How can a small protein hold a surface that mixes greasy side chains, exposed backbone and acidic groups? The target here is a phage ABA sandwich domain-containing protein from Paenibacillus, and its site offers all three: nonpolar helical faces to cover, a strand edge to pair with, and carboxylates that need water or a polar partner.

The target sequence is: MTQVKDMTDQQLNMQLEILLGAKEDRHRKGNVIKGAYSVSPKDYCTDPAASLEVQTAAIKANGFKYSANLAKQFDWEGEMDYVNDMFHYGCISRFCDATPRERAEAAYMTLSSQD

The starting design, a minibinder of 64 residues, is: MSVEELFEDFRRRLESVRAEELMPLVDEFARELAEANGESGYVPSSELVQILELVAERRRSSLN

A model of the two together, with the target as the first chain:
Amino acid sequence: MTQVKDMTDQQLNMQLEILLGAKEDRHRKGNVIKGAYSVSPKDYCTDPAASLEVQTAAIKANGFKYSANLAKQFDWEGEMDYVNDMFHYGCISRFCDATPRERAEAAYMTLSSQD
Amino acid sequence: MSVEELFEDFRRRLESVRAEELMPLVDEFARELAEANGESGYVPSSELVQILELVAERRRSSLN
């Protein structure tokens, strides 16, 4: 089982595309099928706009899980109350300043755990 | 102010805030929101993700 932190940007981008509904192109390695087209995965790991798209998708899937997974990416030192679904207000600006890679990793962890 | 009124005010302030003051605004709002929830120091994830999405919206309009 590959941990998200061990994935390359290319691997993570591909997996996020698949989790969002694209299919891997068997004939053009590294591409995904979106409708009638074979295209490269979006660069969720470095492009700020793309990373915010996958954040939105993960929040729609499970906002609590996304927030918890994002906190894990920061090694957040503040107290969290995951039993009661509560976050200390001091962490919120750090969540807003997450990097594209941090957002992509948290989104992958959230979307890959959905039923 | 109610949580709903706080969020409406926050949305308006986000539209006009200068880039360098965005995170200070978020910090101020987060504290106000925690107070409005009646238990100082914490907010539920439902409100956290609303802040994330509002800030993301503001940043999408600022990406040049």

All structures, and the effect of every sequence change, are inferred from computer prediction rather than measured.

The binder's second helix lies against the target's Tyr89, Ile92 and Ser93. Binder Gly41 and Val43 form backbone hydrogen bonds with target Tyr89 and Phe87, and the binder's third helix covers target Ile59, Phe87, Phe95 and Cys96. Each mutant carries one or more swaps in the binder and is compared with the template, the best design so far. The first template is the starting design.

With tryptophan in place of Arg31 and threonine in place of Tyr42, the binder is predicted to grip the target about the same. Tryptophan, on the second helix, meets target Tyr89 as arginine does. Threonine, on the binder's strand, keeps target Met86 and Phe87 but gives up His88. Both positions appear tolerant, although opposing effects could cancel. The template stays.

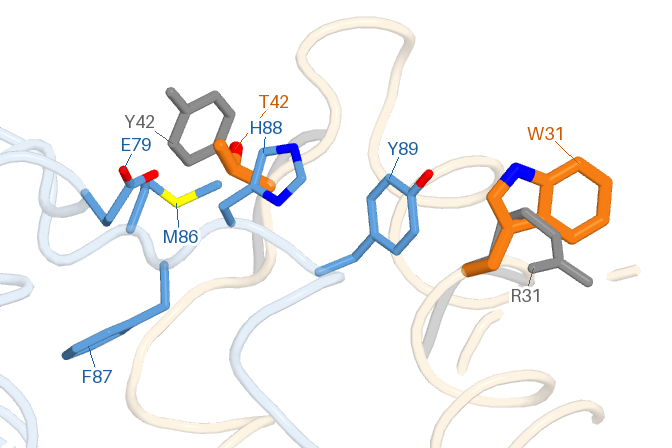
Threonine for Tyr42 and tryptophan for Arg31 near target Met86, Phe87, His88 and Tyr89, with old side chains gray, new ones orange and target residues blue. Throughout, dashed lines are the polar contacts of just the one model drawn; the discussion ignores those that don't recur across predictions.

Phenylalanine in place of Ala30 leaves the predicted hold on the target far looser. The alanine methyl sits against target Tyr89 and Ile92, whereas the ring reaches Ile92, Ser93 and Cys96. Meanwhile binder Arg31 and Ala34 lose target Tyr89, and binder Val26 loses target Ser93. The likely reading is that a bulky group wedges the second helix away from its seat.

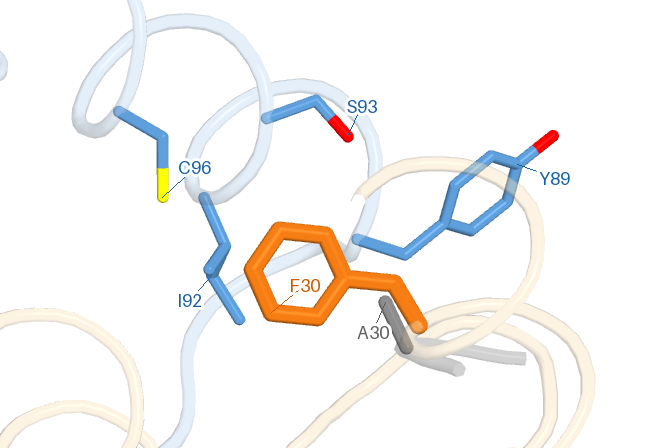
Phenylalanine for Ala30, with target Tyr89, Ile92, Ser93 and Cys96.

For phenylalanine in place of Met23 together with valine in place of Leu48, computed binding is steady. On the second helix, the ring keeps methionine's contacts with target Cys96 and Asp97 but loses Ser93. On the third, valine still reaches target Phe87, Ile92 and Phe95, so this nonpolar patch does not seem to need the full length of leucine. Neither swap is kept.

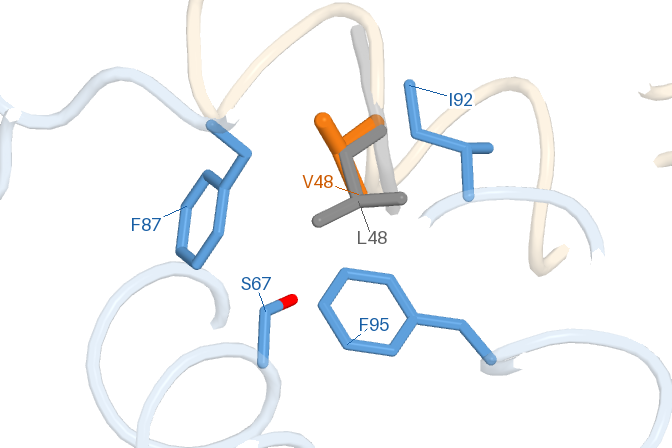
Valine for Leu48, with target Ser67, Phe87, Ile92 and Phe95.

Following the swap to arginine in place of Tyr42, the modelled complex is about equally stable. Arginine retains target Met86 and Phe87 and trades His88 for Asp81. Its long hydrocarbon stem may stand in for the ring, while bringing a positive charge near the acidic loop yields no evident net gain.

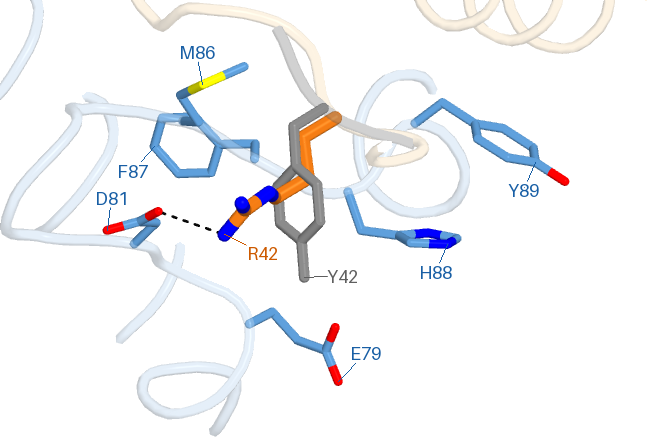
Arginine for Tyr42, with target Glu79, Asp81, Met86, Phe87 and His88.

With arginine in place of Met23, the binder is expected to grip about as well as the template. Methionine rests against target Ser93, Cys96 and Asp97; arginine leaves Cys96, hydrogen bonds to Ser93 and forms a salt bridge with Asp97. Polar groups must shed water to pair up, and that cost may offset the new bonds.

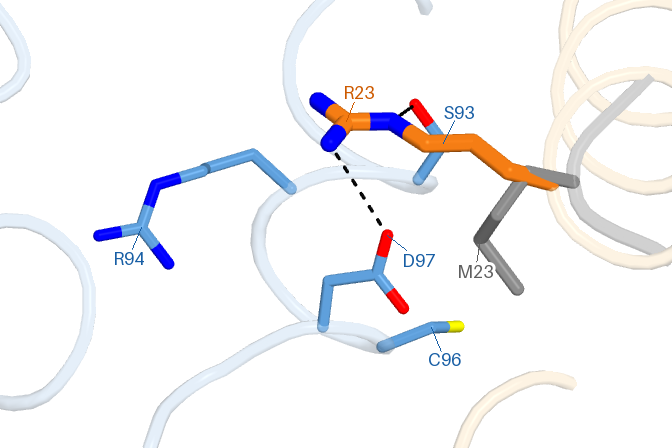
Arginine for Met23, with target Ser93, Arg94, Cys96 and Asp97.

Lysine in place of Gly41, with glycine in place of Arg60, leaves the predicted hold much as it was. The lysine, in the loop before the strand, preserves the backbone bond to target Tyr89, touches His88 and adds a salt bridge to Glu79. Binder Arg60 only grazes target Leu52 and Thr56, and glycine makes no lasting contact. Glycine also tends to weaken helices, so a gain at one position could hide a loss at the other.

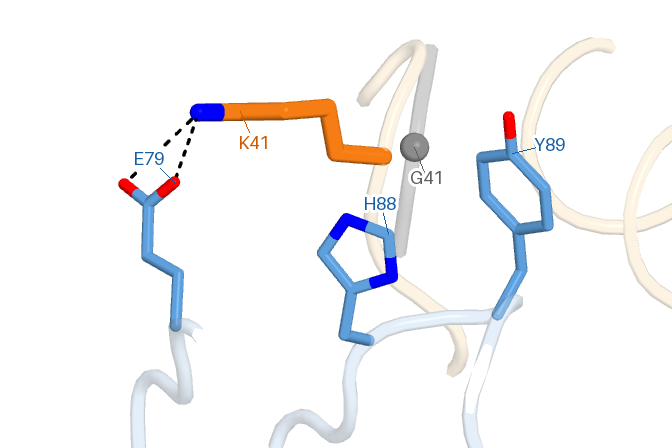
Lysine for Gly41, with target Glu79, His88 and Tyr89.

For valine in place of Ile51, predicted binding is steady. Both branched side chains reach target Ile92 from the third helix, which suggests that isoleucine's extra carbon contributes little. The template is still the starting design.

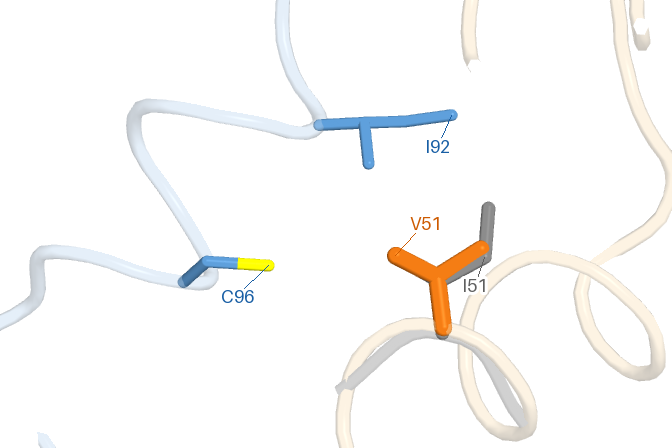
Valine for Ile51, with target Ile92 and Cys96.

Following the swaps to phenylalanine in place of Val26 and glutamine in place of Glu53, the modelled complex is far less stable. Valine touches target Ser93, while the ring extends to Ile92 and Cys96 as well. On the third helix, glutamine loses glutamate's hydrogen bond to target Thr56 and only brushes Ile59. Crowding under the second helix is plausible, but this mutant alone cannot separate the two swaps.

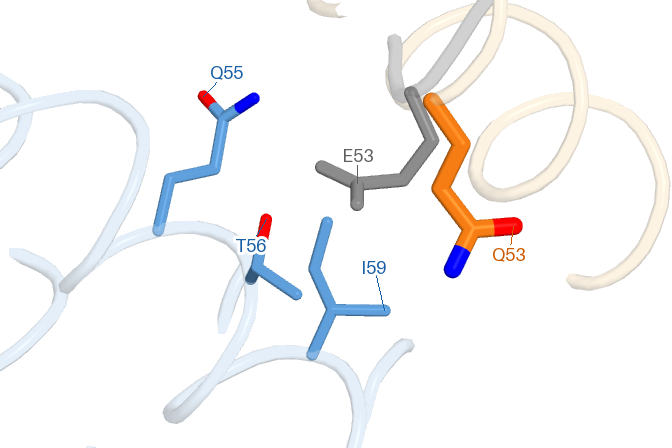
Glutamine for Glu53, with target Gln55, Thr56 and Ile59.

With arginine in place of Pro44, the predicted grip is about the same. Proline, at the end of the strand, lies against target Met86, whereas arginine scarcely reaches Met86 or Asp85. Neighboring binder Ser45 also loses its hydrogen bonds to target Asp85, while binder Arg60 gains one to target Thr56. These local contacts seem able to shift at little cost.

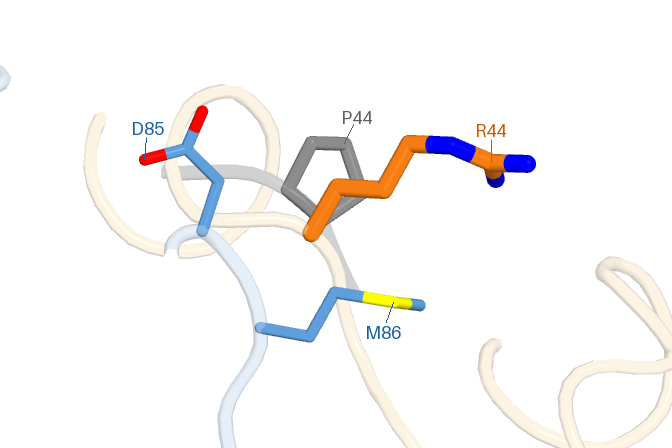
Arginine for Pro44, with target Asp85 and Met86.

Methionine in place of Arg31 leaves the computed hold essentially unchanged. Either side chain leans on target Tyr89, and the other contacts stay put. The ring probably needs only some hydrocarbon beside it here, with or without a charge at the tip.

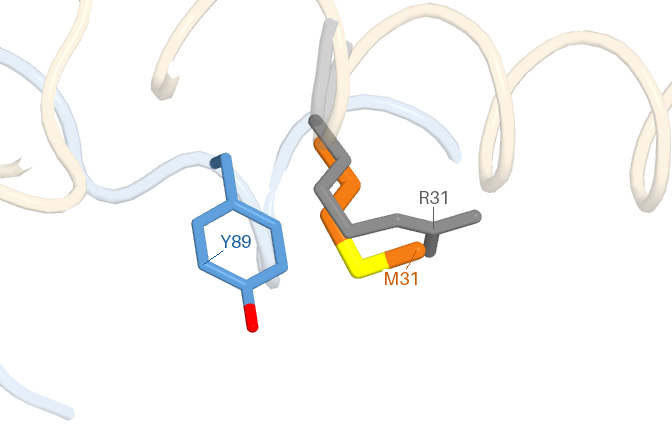
Methionine for Arg31, with target Tyr89.

For lysine in place of Glu53, modelled binding is steady. Lysine reverses the charge, drops the hydrogen bond to target Thr56 and keeps only a faint touch on Ile59. The earlier glutamine loses the same contacts, so suspicion for that mutant's large decline falls mainly on the phenylalanine at binder position 26.

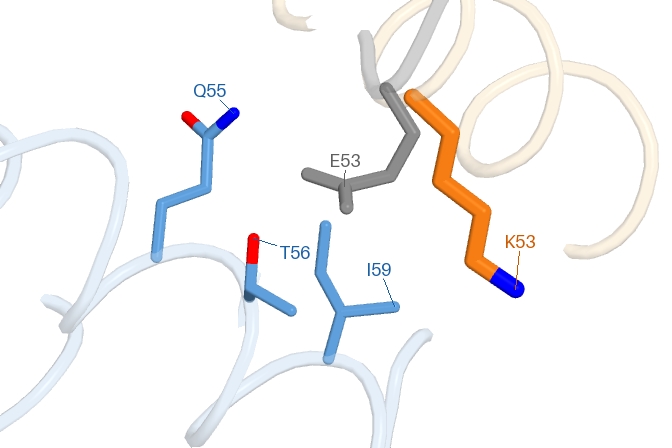
Lysine for Glu53, with target Gln55, Thr56 and Ile59.

Following the swap to tryptophan in place of Val43, the complex is predicted to be less stable. The strand's backbone bond to target Phe87 survives, and the indole adds contact with Phe87 and Tyr89. However, binder Arg31 loses target Tyr89, and binder Ser45 loses its hydrogen bonds to target Asp85. Those bonds also vanish in neutral mutants, so crowding around target Tyr89 is the likelier cause.

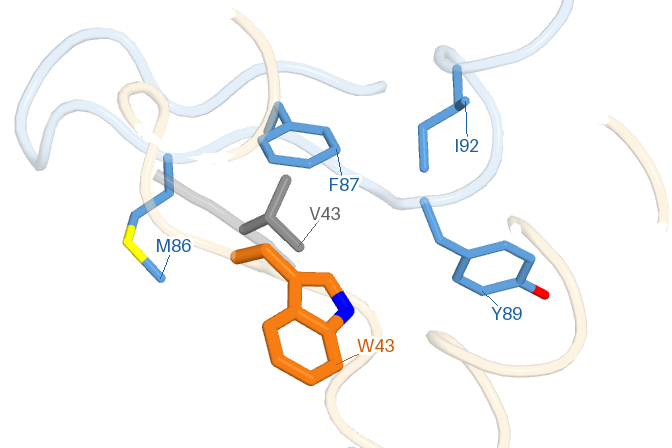
Tryptophan for Val43, with target Met86, Phe87, Tyr89 and Ile92.

With proline in place of Leu48, the binder is predicted to grip far worse. Leucine contacts target Phe87, Ile92 and Phe95, but the mutant cannot be placed reliably on the target, so its contacts are unknown. Proline lacks an amide hydrogen and restricts the backbone. Since valine is tolerated here, distortion of the third helix is a better guess than simple loss of bulk.

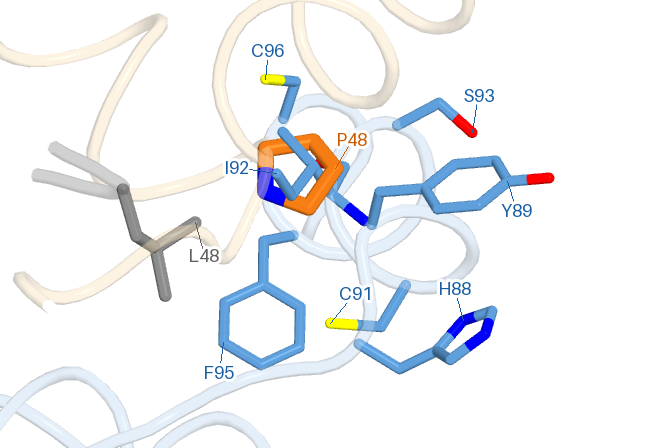
Proline for Leu48, laid onto the template's pose, with target Tyr89, Ile92, Phe95 and Cys96.

Tyrosine in place of Asp27 leaves the predicted hold tighter. Aspartate offers a hydrogen bond from the second helix to target Ser93; tyrosine instead lies against both Ser93 and Tyr89. The ring probably buries more surface, and removing a negative charge may also suit this acidic site. Elsewhere, binder Arg60 takes over from Glu53 in bonding to target Thr56. This mutant becomes the template.

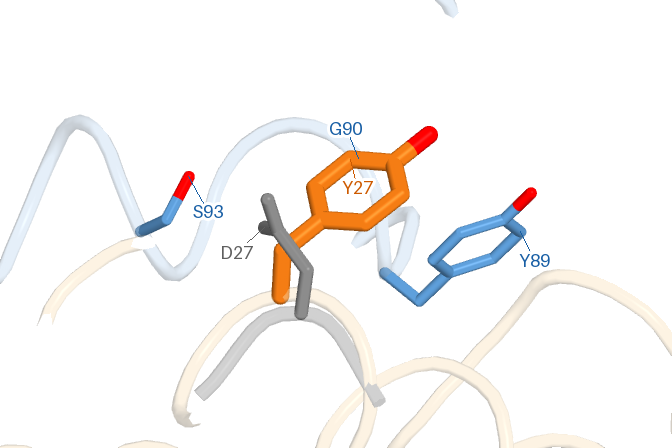
Tyrosine for Asp27, with target Tyr89, Gly90 and Ser93.

For serine in place of the binder's Leu52, computed binding is far lower than for the new template. Leucine reaches from the third helix into a pocket formed by target Ile59, Tyr66, Phe95 and Cys96. Serine makes only glancing contact with target Gln55, Ile92, Phe95 and Cys96. A small hydroxyl presumably leaves this greasy space unfilled, and the leucine is retained.

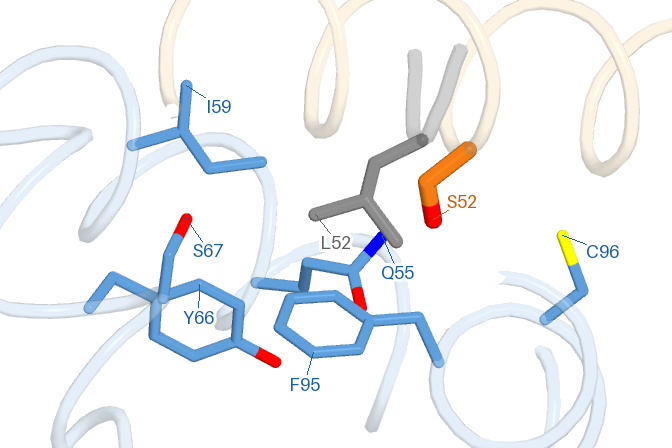
Serine for binder Leu52, with target Gln55, Ile59, Tyr66, Phe95 and Cys96.

Following the swaps to aspartate in place of Glu21 and alanine in place of Leu48, the modelled complex is more stable. Position 21, on the second helix, has no persistent target contact in either form. Alanine keeps target Phe87 and Ile92 but releases Ser67 and Phe95. Binder Tyr42 gains a hydrogen bond to the backbone of target Met80, and binder Leu52 reaches target Gln55. A smaller side chain may let the binder settle differently, though neither swap is tested alone. Both join Tyr27 in the template.

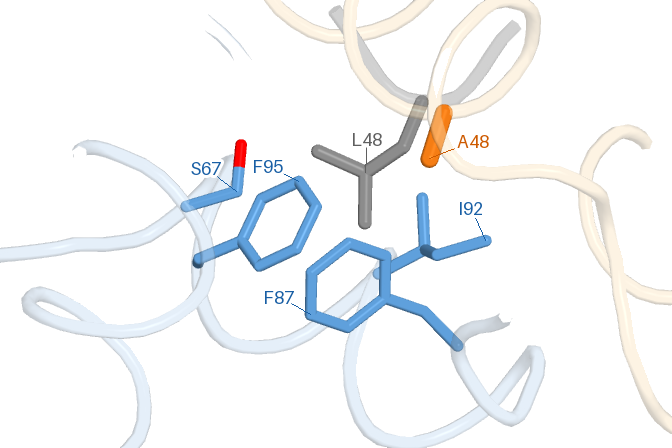
Alanine for Leu48, with target Ser67, Phe87, Ile92 and Phe95.

With isoleucine in place of the binder's Leu52, the expected grip is about the same. Isoleucine keeps target Gln55 and Phe95 while losing Ile59, Tyr66 and Cys96, and binder Val49 picks up target Ile59. Set beside the serine mutant, this suggests that nonpolar bulk matters more here than exact shape. The template keeps leucine.

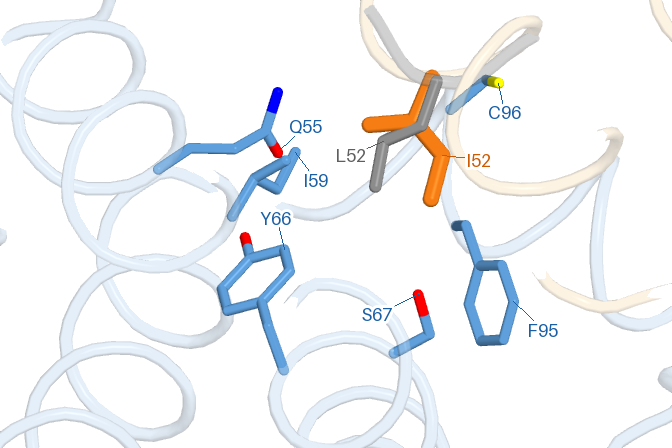
Isoleucine for binder Leu52, with target Gln55, Ile59, Tyr66, Phe95 and Cys96.

Threonine in place of Val26, with tyrosine in place of Arg31, leaves the predicted hold about as it was. Threonine has nearly the shape of valine and touches the same target residue, Cys96. Tyrosine maintains the contact with target Tyr89, like every side chain tried at position 31. Neither swap is carried forward.

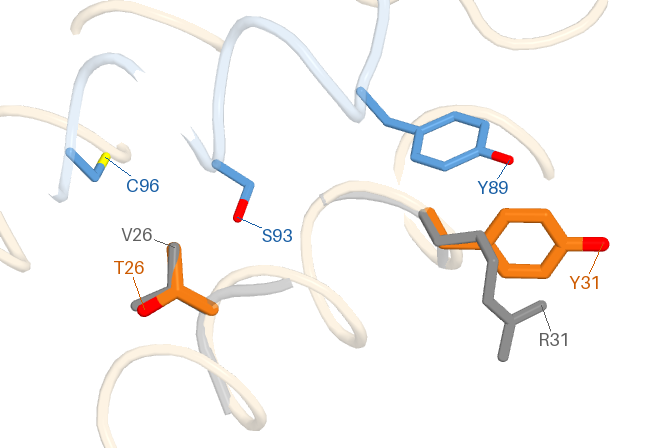
Threonine for Val26 and tyrosine for Arg31, with target Tyr89, Ser93 and Cys96.

The best design overall therefore has aspartate in place of Glu21, tyrosine in place of Asp27 and alanine in place of Leu48. It is predicted to bind better than the starting design, and its interface is modelled with confidence.

Its sequence is: MSVEELFEDFRRRLESVRAEDLMPLVYEFARELAEANGESGYVPSSEAVQILELVAERRRSSLN

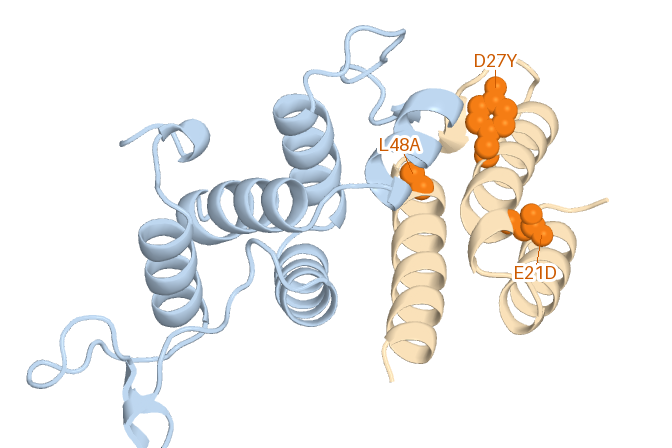
The final complex, with the target pale blue, the binder pale orange, and binder Asp21, Tyr27 and Ala48 as orange spheres.

The predictions favor a binder that covers the target's nonpolar surface with side chains of well-matched size. On the second helix, that means tyrosine at position 27 against target Tyr89 and Ser93, a small residue such as alanine at 30, and a compact one such as valine or threonine at 26. Binder positions 41 and 43 supply backbone bonds to target Tyr89 and Phe87, with valine preferred over tryptophan at 43. On the third helix, position 52 needs a nonpolar side chain the size of leucine or isoleucine against target Phe95. Alanine at binder position 48 suits target Phe87 and Ile92, at least when the binder also carries Asp21.

Binder positions 23, 31, 42, 44 and 53 accept varied chemistry, and the mutants that add salt bridges to target Glu79 or Asp97 show no clear predicted benefit. What the predictions disfavor is a large ring at binder position 30 or 43, and probably at 26, a proline at 48, and a small polar side chain at 52.